The target was a bacterial DUF4411 domain-containing protein.

Target sequence: MSYIFDTSAFSQLFRNYYRGRFPTLWGQFDSLVQAGSITATREVAREIEDGPVATLRDWAKGQKPLFPSPAAEEGAFVSKIFAVRHFQQVIEQKKLLKGGKNADPFVIARAAVLEATVVTIEGKPKNGAKIPNICEHFKIDCVSLEGFMEREDWSF

Starting antibody Fv, with heavy chain (HC) and light chain (LC) each numbered sequentially: VH: QVQLVQSGAEVKKPGSSVKVSCKASGGTSVSGGTNWVRQAPGQGLEWMGGINPKLDIINYAQKFQGRVTITADKSTSTAYMELSSLRSEDTAVYYCARQDGALPPYSYAMAVWGQGTTVTVSS VL: QSVLTQPPSASGTPGQRVTISCSGSSSNIGSYDVNWYQQLPGTAPKLLIYDDSYRPSGVPDRFSGSKSGTSASLAISGLQSEDEADYYCAAEDSSLSAWVFGGGIKLTVL

The predicted pose of the binder on its target:
Amino acid sequence: MSYIFDTSAFSQLFRNYYRGRFPTLWGQFDSLVQAGSITATREVAREIEDGPVATLRDWAKGQKPLFPSPAAEEGAFVSKIFAVRHFQQVIEQKKLLKGGKNADPFVIARAAVLEATVVTIEGKPKNGAKIPNICEHFKIDCVSLEGFMEREDWSF
Amino acid sequence: QVQLVQSGAEVKKPGSSVKVSCKASGGTSVSGGTNWVRQAPGQGLEWMGGINPKLDIINYAQKFQGRVTITADKSTSTAYMELSSLRSEDTAVYYCARQDGALPPYSYAMAVWGQGTTVTVSS
Amino acid sequence: QSVLTQPPSASGTPGQRVTISCSGSSSNIGSYDVNWYQQLPGTAPKLLIYDDSYRPSGVPDRFSGSKSGTSASLAISGLQSEDEADYYCAAEDSSLSAWVFGGGIKLTVL
């Protein structure tokens, strides 16, 4: 298991790369999903369901094993994230703005427990509490979607 | 390929404590943590808690919160479970168990078990 | 009072197919993968089926697992005398933040 995608990385991929026009990209992506090298979380699936990208919502419904419920160790790591007050406050504020859902701590926790890489398009503001900030704090590997493509040696 | 070897049987008096060890050998790395599961005579399996020392996380079953302490020594690849204020109903076989990160696909299932440590609490 | 419900016993004769059930709720089987453990008398549990239906290396293909809703089943085809053991289902439970087990089912081979 190599990668945990957040909602932003899935959304960028599905919005920017039409399947009918990028068959090589989607062939490589689908192979990684089938091999278990790309995973996510139940909370990401919930955000996708409420999100605006119809092709992603439809695809995600057929991918239930990709979006598992959090394991007990993942829940314990979420508690470690919330123990950092700055992170807790920003996560809770973002949750309120998203209608009660925020997958970020669960994405990070699953990556921590599985020793996997987080893939996100979120930026890393100075003194921020976005996914890359929290990953840096806990020494969890975190890349952009472009960084993921570079690691997998994708060229199109 | 990972093997778990536990400490030997113990006989304890009520009110005392017991500390069971679980040493991992035969592998270089496994994902996840070490779990502790007990089985009273003629009874089923009961999860007590677990530890992942790499991530500095510990979980306890609510029933044992306050009486159980789970620790680990990374340098010796050994986990410990200590149960205090022992009673006769704590008489059981205590197992350690771990995930096996080599299971395809990866799983949180308890794939590797120690041989068990019998703890008898009697006066 | 196990969180997952299993019948206390089952029996069969050699060569028969036996199905062992496990019933839970949305907080466990309905949300988490089910594992099955076999325990021979006097021994530690052994992982028999993981993540609903996968077999670890060394487990015969006559053992199969399945799940529907909040219930899981272990099927044993071609029953053999060495299959006489206790069988436990297990899953994580979100409301307890814990692993939960069935009460175990004693399988007797007649």

All structures and binding outcomes here were predicted by a model, and none was measured in an assay.

## Mutant 1

HC Asp56 to Trp together with LC Tyr32 to Met was predicted to weaken binding to the target greatly. In the parent, here the starting design, HC Asp56 only grazed target Lys80, while LC Tyr32 lay against target Ser69 and Pro70 and hydrogen-bonded to the Pro70 backbone. Methionine has neither the ring nor the hydroxyl of tyrosine, which may have mattered. The mutant could not be placed reliably, however, and the effects of the edits could not be separated. Neither was kept.

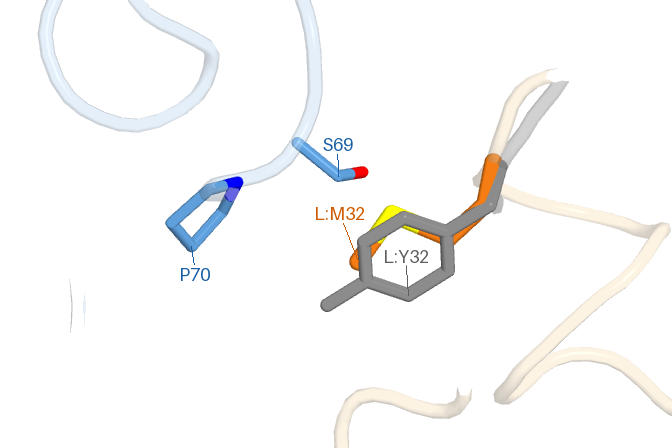
LC Tyr32 to Met laid onto the parent's pose, with the old side chain gray, the new one orange, and target Ser69 and Pro70 blue. Here and below, any dashes link polar atoms that lie close in one sampled model; a bond that most other predictions lack is treated as absent in the text.

## Mutant 2

Predicted binding under HC Gly32 to Tyr and HC Tyr108 to Met was severely impaired. HC Gly32 had sat at the edge of target Glu73 and Val113. HC Tyr108 had nestled against target Ala71, Val113 and Leu114 and hydrogen-bonded to Glu74. No dependable complex emerged, so crowding at HC position 32 and loss of the HC Tyr108 contacts both remained possible causes. The parent was retained.

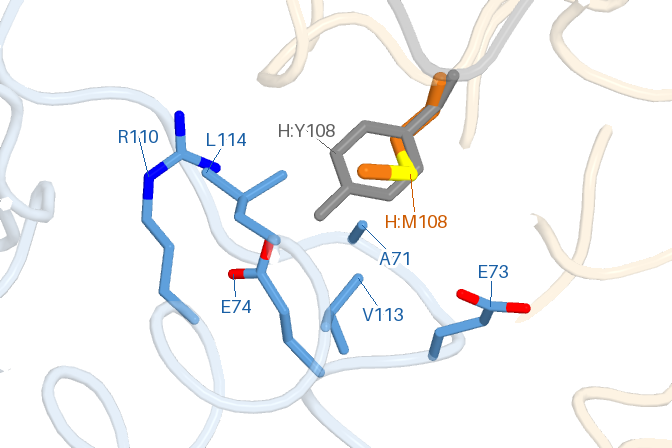
HC Tyr108 to Met, shown with target Ala71, Glu74, Val113 and Leu114.

## Mutant 3

The HC Asp56 to Gly mutant, modelled with the target, was seemingly a much weaker binder. Its position on the target was uncertain, and the aspartate's faint contact with target Lys80 did not explain so large a loss. The aspartate might have helped shape CDR-H2 or offered a favorable charge near the lysine. The edit was dropped.

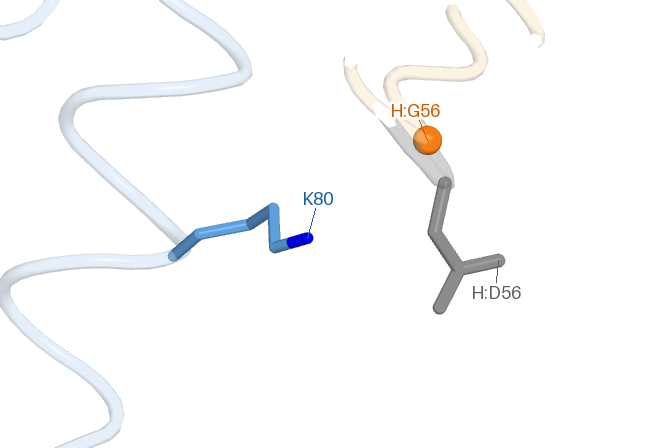
HC Asp56 to Gly laid onto the parent's pose, beside target Lys80.

## Mutant 4

HC Asp56 to Leu sharply weakened predicted binding to the target. Leucine is close to aspartate in size and branching, yet the model again found no trustworthy arrangement. Taken with the glycine result, this suggested that the charge or polarity of HC Asp56 mattered beyond its light touch on target Lys80. The aspartate stayed.

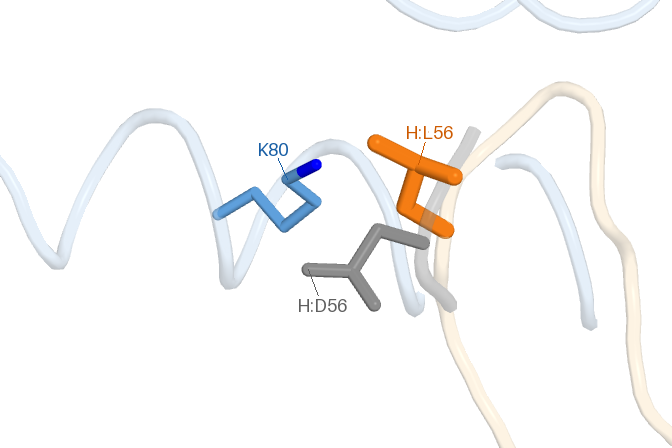
HC Asp56 to Leu superimposed on the parent's pose, near target Lys80.

## Mutant 5

Computed binding to the target under HC Tyr108 to Arg was impaired. In principle arginine could pair with target Glu74, the tyrosine's hydrogen-bond partner, but there was no reliable pose to show it. A flexible, charged side chain was probably a poor substitute for a flat ring against the nonpolar target residues Ala71, Val113 and Leu114. The edit was not carried forward.

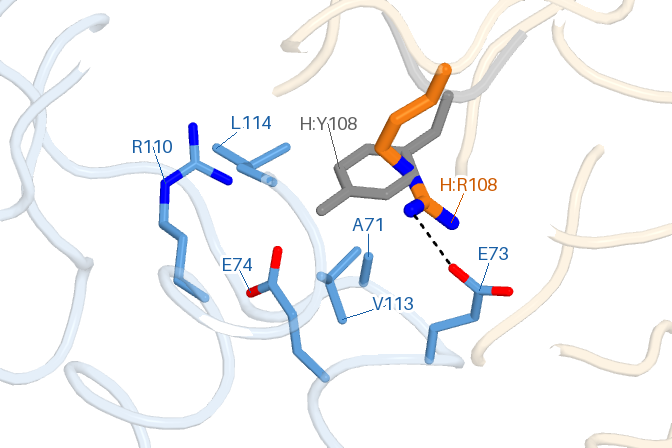
HC Tyr108 to Arg among target Ala71, Glu74, Arg110, Val113 and Leu114.

## Mutant 6

The mutant with HC Leu55 to Ile and HC Tyr108 to Arg appeared in the model to be a weaker binder. HC Leu55 had rested on target Phe77, Ala112 and Val113, with its backbone hydrogen-bonded to Lys80. The new contacts could not be established. Because the arginine edit had already been unfavorable alone, little could be concluded about isoleucine. Both edits were set aside.

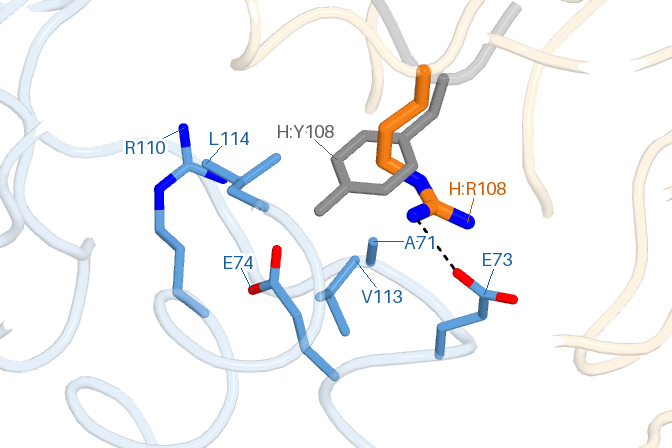
The HC Tyr108 to Arg edit of this pair, with target Ala71, Glu74, Val113 and Leu114.

## Mutant 7

HC Ile57 to Asp combined with HC Gln99 to Arg was predicted to weaken binding greatly. HC Ile57 had packed against target Glu73, Ala76, Phe77 and Lys80, whereas HC Gln99 only brushed Glu73. Aspartate would remove nonpolar surface and bring a negative charge close to target Glu73. That was a plausible cause, but the complex was poorly defined and neither edit was tested alone. The parent stood.

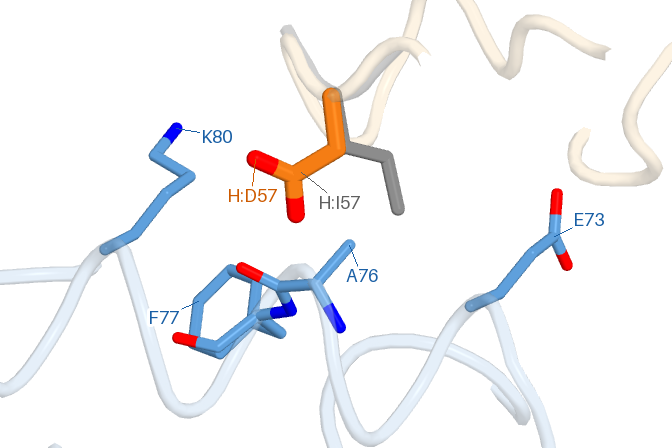
HC Ile57 to Asp laid onto the parent's pose, with target Glu73, Ala76, Phe77 and Lys80.

## Mutant 8

Modelled binding under HC Asn59 to Ile and HC Tyr108 to Ile was heavily impaired. HC Asn59 had made only glancing contact with target Ala72, Glu73 and Ala76, and the mutant had no settled pose. Isoleucine at HC position 108 remained hydrophobic but, like methionine, offered no ring and no hydrogen-bond donor for target Glu74. This fitted a preference for tyrosine, although the other edit may have contributed. Neither was adopted.

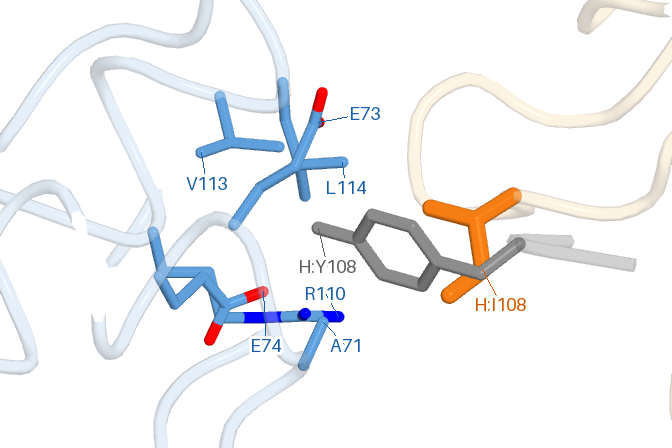
HC Tyr108 to Ile, shown with target Ala71, Glu74, Val113 and Leu114.

## Mutant 9

The mutant carrying HC Leu55 to Gln and HC Asn59 to His, modelled with the target, was seemingly a weaker binder. A polar amide might have been ill suited to target Phe77, Ala112 and Val113, where the leucine had lain. With the placement uncertain, an effect of the larger histidine near target Ala72 and Glu73 could not be excluded. The parent was unchanged.

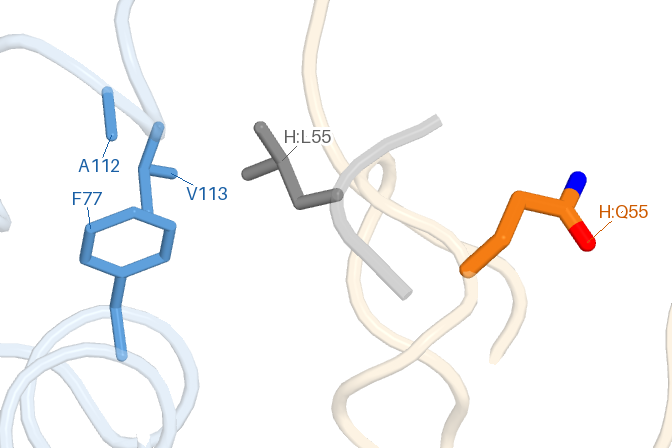
HC Leu55 to Gln overlaid on the parent's pose, with target Phe77, Ala112 and Val113.

## Mutant 10

HC Leu55 to Trp greatly strengthened predicted binding to the target. Tryptophan kept the leucine's packing against target Phe77 and Ala112 and its backbone hydrogen bond to Lys80. It gave up target Val113 but reached Phe138 and added a hydrogen bond to the Ala112 backbone. Elsewhere, HC Pro105 came to rest on target Gly36.

The broad indole probably filled the space by the target phenylalanines better than leucine had, while its NH could satisfy a backbone carbonyl. This mutant became the parent.

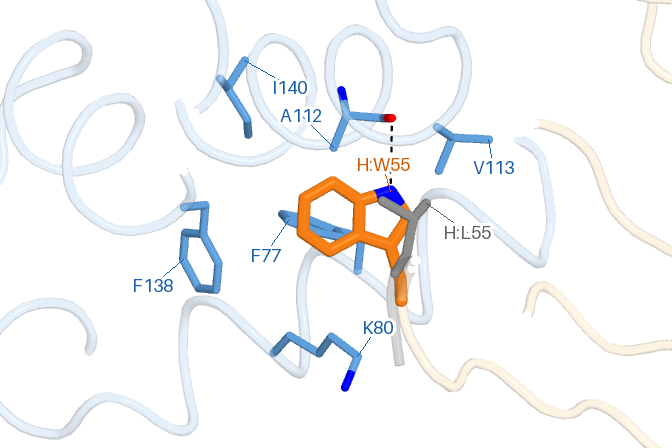
HC Leu55 to Trp among target Phe77, Lys80, Ala112, Val113 and Phe138.

## Mutant 11

Predicted binding under HC Ile57 to Val and HC Tyr106 to Phe was severely impaired. In the new parent, HC Ile57 lay against target Glu73, Ala76 and Phe77, and HC Tyr106 against target Leu114. The edits removed only a methyl group and a hydroxyl, yet the model could no longer place the binder with confidence. Poorer packing at HC position 57 was one possibility, but the contacts did not account for the size of the loss. Both edits were discarded.

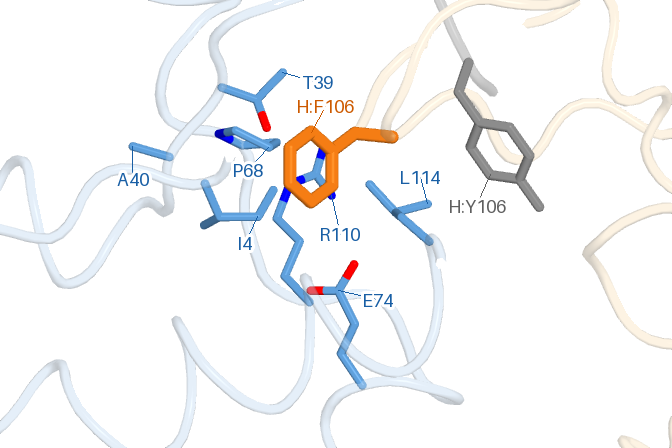
HC Tyr106 to Phe laid onto the parent's pose, with target residues including Ile4, Glu74, Arg110 and Leu114.

## Mutant 12

The HC Tyr106 to Val mutant, modelled in complex with the target, was seemingly a stronger binder. Valine held on to target Leu114 and also met Ser2, while LC Tyr54 gained a hydrogen bond to the backbone of target Gln34. An aromatic ring was evidently dispensable here, and a compact side chain may have let the neighboring loops settle more favorably. The edit joined HC Trp55 in the parent.

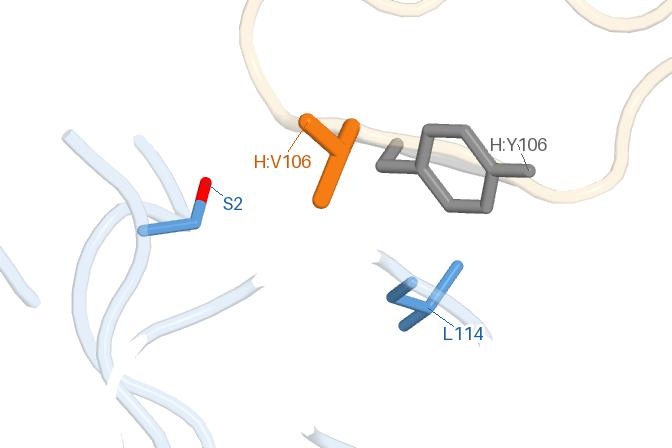
HC Tyr106 to Val beside target Ser2 and Leu114.

## Mutant 13

HC Gln99 to Arg together with LC Ser31 to Glu was predicted to strengthen binding to the target. Where HC Gln99 had scarcely reached target Glu73, arginine lay along Leu114 and hydrogen-bonded to its backbone. LC Ser31 had bonded to target Ser69 through its own backbone. Glutamate both packed against and hydrogen-bonded to Ser69, and formed a salt bridge with target Arg42.

Elsewhere, HC Ser31 gained a hydrogen bond to target Glu115. Packing was lost between HC Val106 and target Ser2 and between LC Tyr32 and target Pro70, as was the bond from LC Tyr54 to target Gln34.

The longer side chains apparently reached partners that the shorter ones could not, though neither edit could be credited alone. Arginine's presence here also made HC Ile57 to Asp the likelier problem in mutant 7, albeit in a different parent. Both new edits were carried forward.

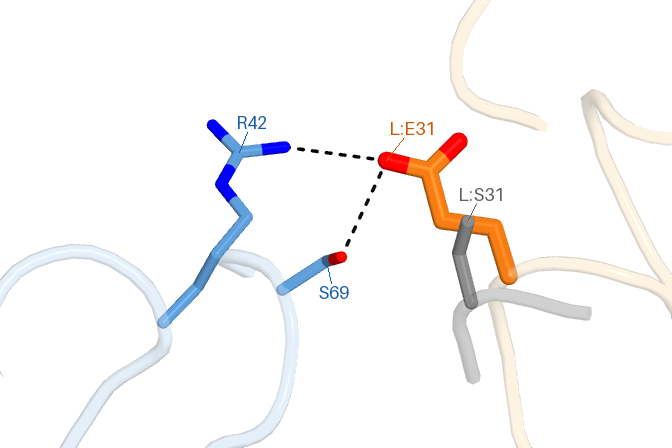
LC Ser31 to Glu with target Arg42 and Ser69.

## Mutant 14

Computed binding to the target under HC Asn59 to Asp was roughly preserved. Asparagine had only skimmed target Ala72 and Glu73, and aspartate made no consistent contact. HC Asn52 gained packing against target Glu73, while HC Ser31 lost its bond to target Glu115. This peripheral position seemed to tolerate a side chain of similar shape, but the edit brought no advantage and was not kept.

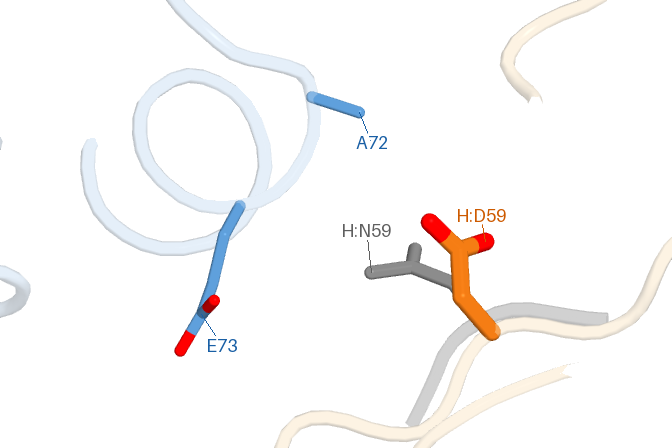
HC Asn59 to Asp near target Ala72 and Glu73.

## Mutant 15

The mutant with HC Lys54 to Asn and HC Trp55 to Ile, modelled in complex, was seemingly a far weaker binder. Asparagine hydrogen-bonded to target Glu115, which the lysine had hardly touched in the parent. Isoleucine sat on target Phe77, Ala112 and Val113, much as the original leucine had, but lacked the tryptophan's contacts with Phe138 and Lys80 and its bond to the Ala112 backbone. HC Pro105 also left target Gly36. This near reversal of mutant 10 pointed to loss of the indole as the likely cause, although the edits were not separated. The parent was retained.

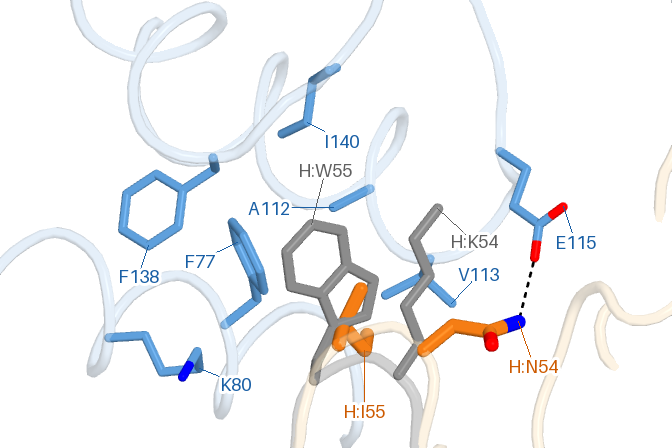
HC Trp55 to Ile and HC Lys54 to Asn, with target Phe77, Lys80, Ala112, Glu115 and Phe138.

## Mutant 16

HC Arg99 to Ile with LC Tyr54 to Ser weakened predicted binding to the target. Neither new residue held a stable contact. The arginine's packing and hydrogen bond with target Leu114 disappeared, along with the tyrosine's marginal contact with target Gln34 and the bond from HC Ser31 to target Glu115. Isoleucine is shorter than arginine and has no side-chain donor, which may explain the loss, though serine could have shared in it. Neither edit was kept.

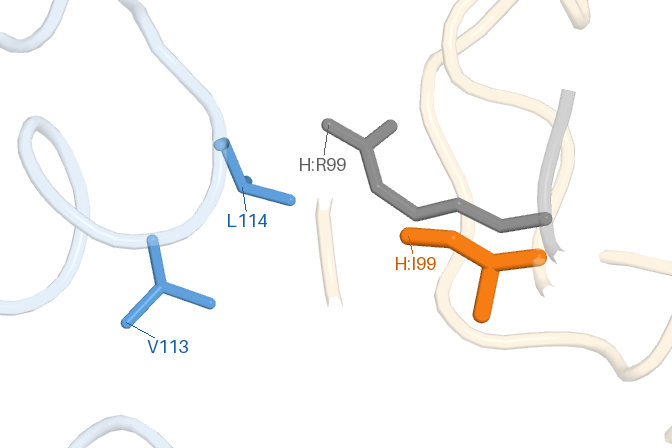
HC Arg99 to Ile, shown with target Val113 and Leu114.

## Final design

The best design overall was mutant 13, predicted to bind far better than the start and modelled with a confident interface. It carried HC Leu55 to Trp, HC Gln99 to Arg, HC Tyr106 to Val and LC Ser31 to Glu.

Final sequences: VH: QVQLVQSGAEVKKPGSSVKVSCKASGGTSVSGGTNWVRQAPGQGLEWMGGINPKWDIINYAQKFQGRVTITADKSTSTAYMELSSLRSEDTAVYYCARRDGALPPVSYAMAVWGQGTTVTVSS VL: QSVLTQPPSASGTPGQRVTISCSGSSSNIGEYDVNWYQQLPGTAPKLLIYDDSYRPSGVPDRFSGSKSGTSASLAISGLQSEDEADYYCAAEDSSLSAWVFGGGIKLTVL

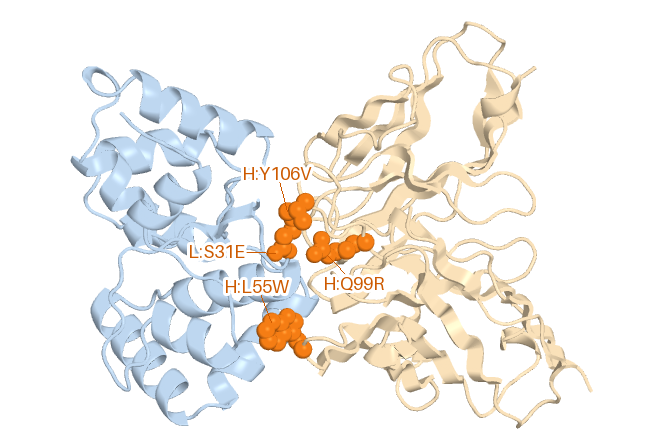
The whole final complex, with the target pale blue, the binder pale orange and the side chains that differ from the start as orange spheres.

## What the predictions favored

The predictions favored a binder that covered the nonpolar faces of the target's helices and hydrogen-bonded along their edges. The clearest preference was for tryptophan at HC position 55, spanning target Phe77 and Phe138 and bonding to the Ala112 backbone. HC Ile57 supplied nonpolar packing against target Ala76 and Phe77. HC Tyr108 combined a ring for target Ala71, Val113 and Leu114 with a hydroxyl for Glu74. At HC position 106, compact valine was preferred to tyrosine beside target Leu114.

Around this core, HC Arg99 and LC Glu31 were favored as a pair, the first donating to the target's Leu114 backbone and the second complementing target Arg42. LC Tyr32 and LC Glu92 held the target backbone at Pro70 and Ala72 in both the starting and final models.

The predictions argued against glycine or leucine in place of HC Asp56, despite its slight contact, and against arginine at HC position 108. With less certainty, because those edits came in pairs, they also disfavored methionine or isoleucine at HC 108, isoleucine or glutamine at HC 55, a shorter or acidic residue at HC 57, isoleucine at HC 99, and loss of LC Tyr32.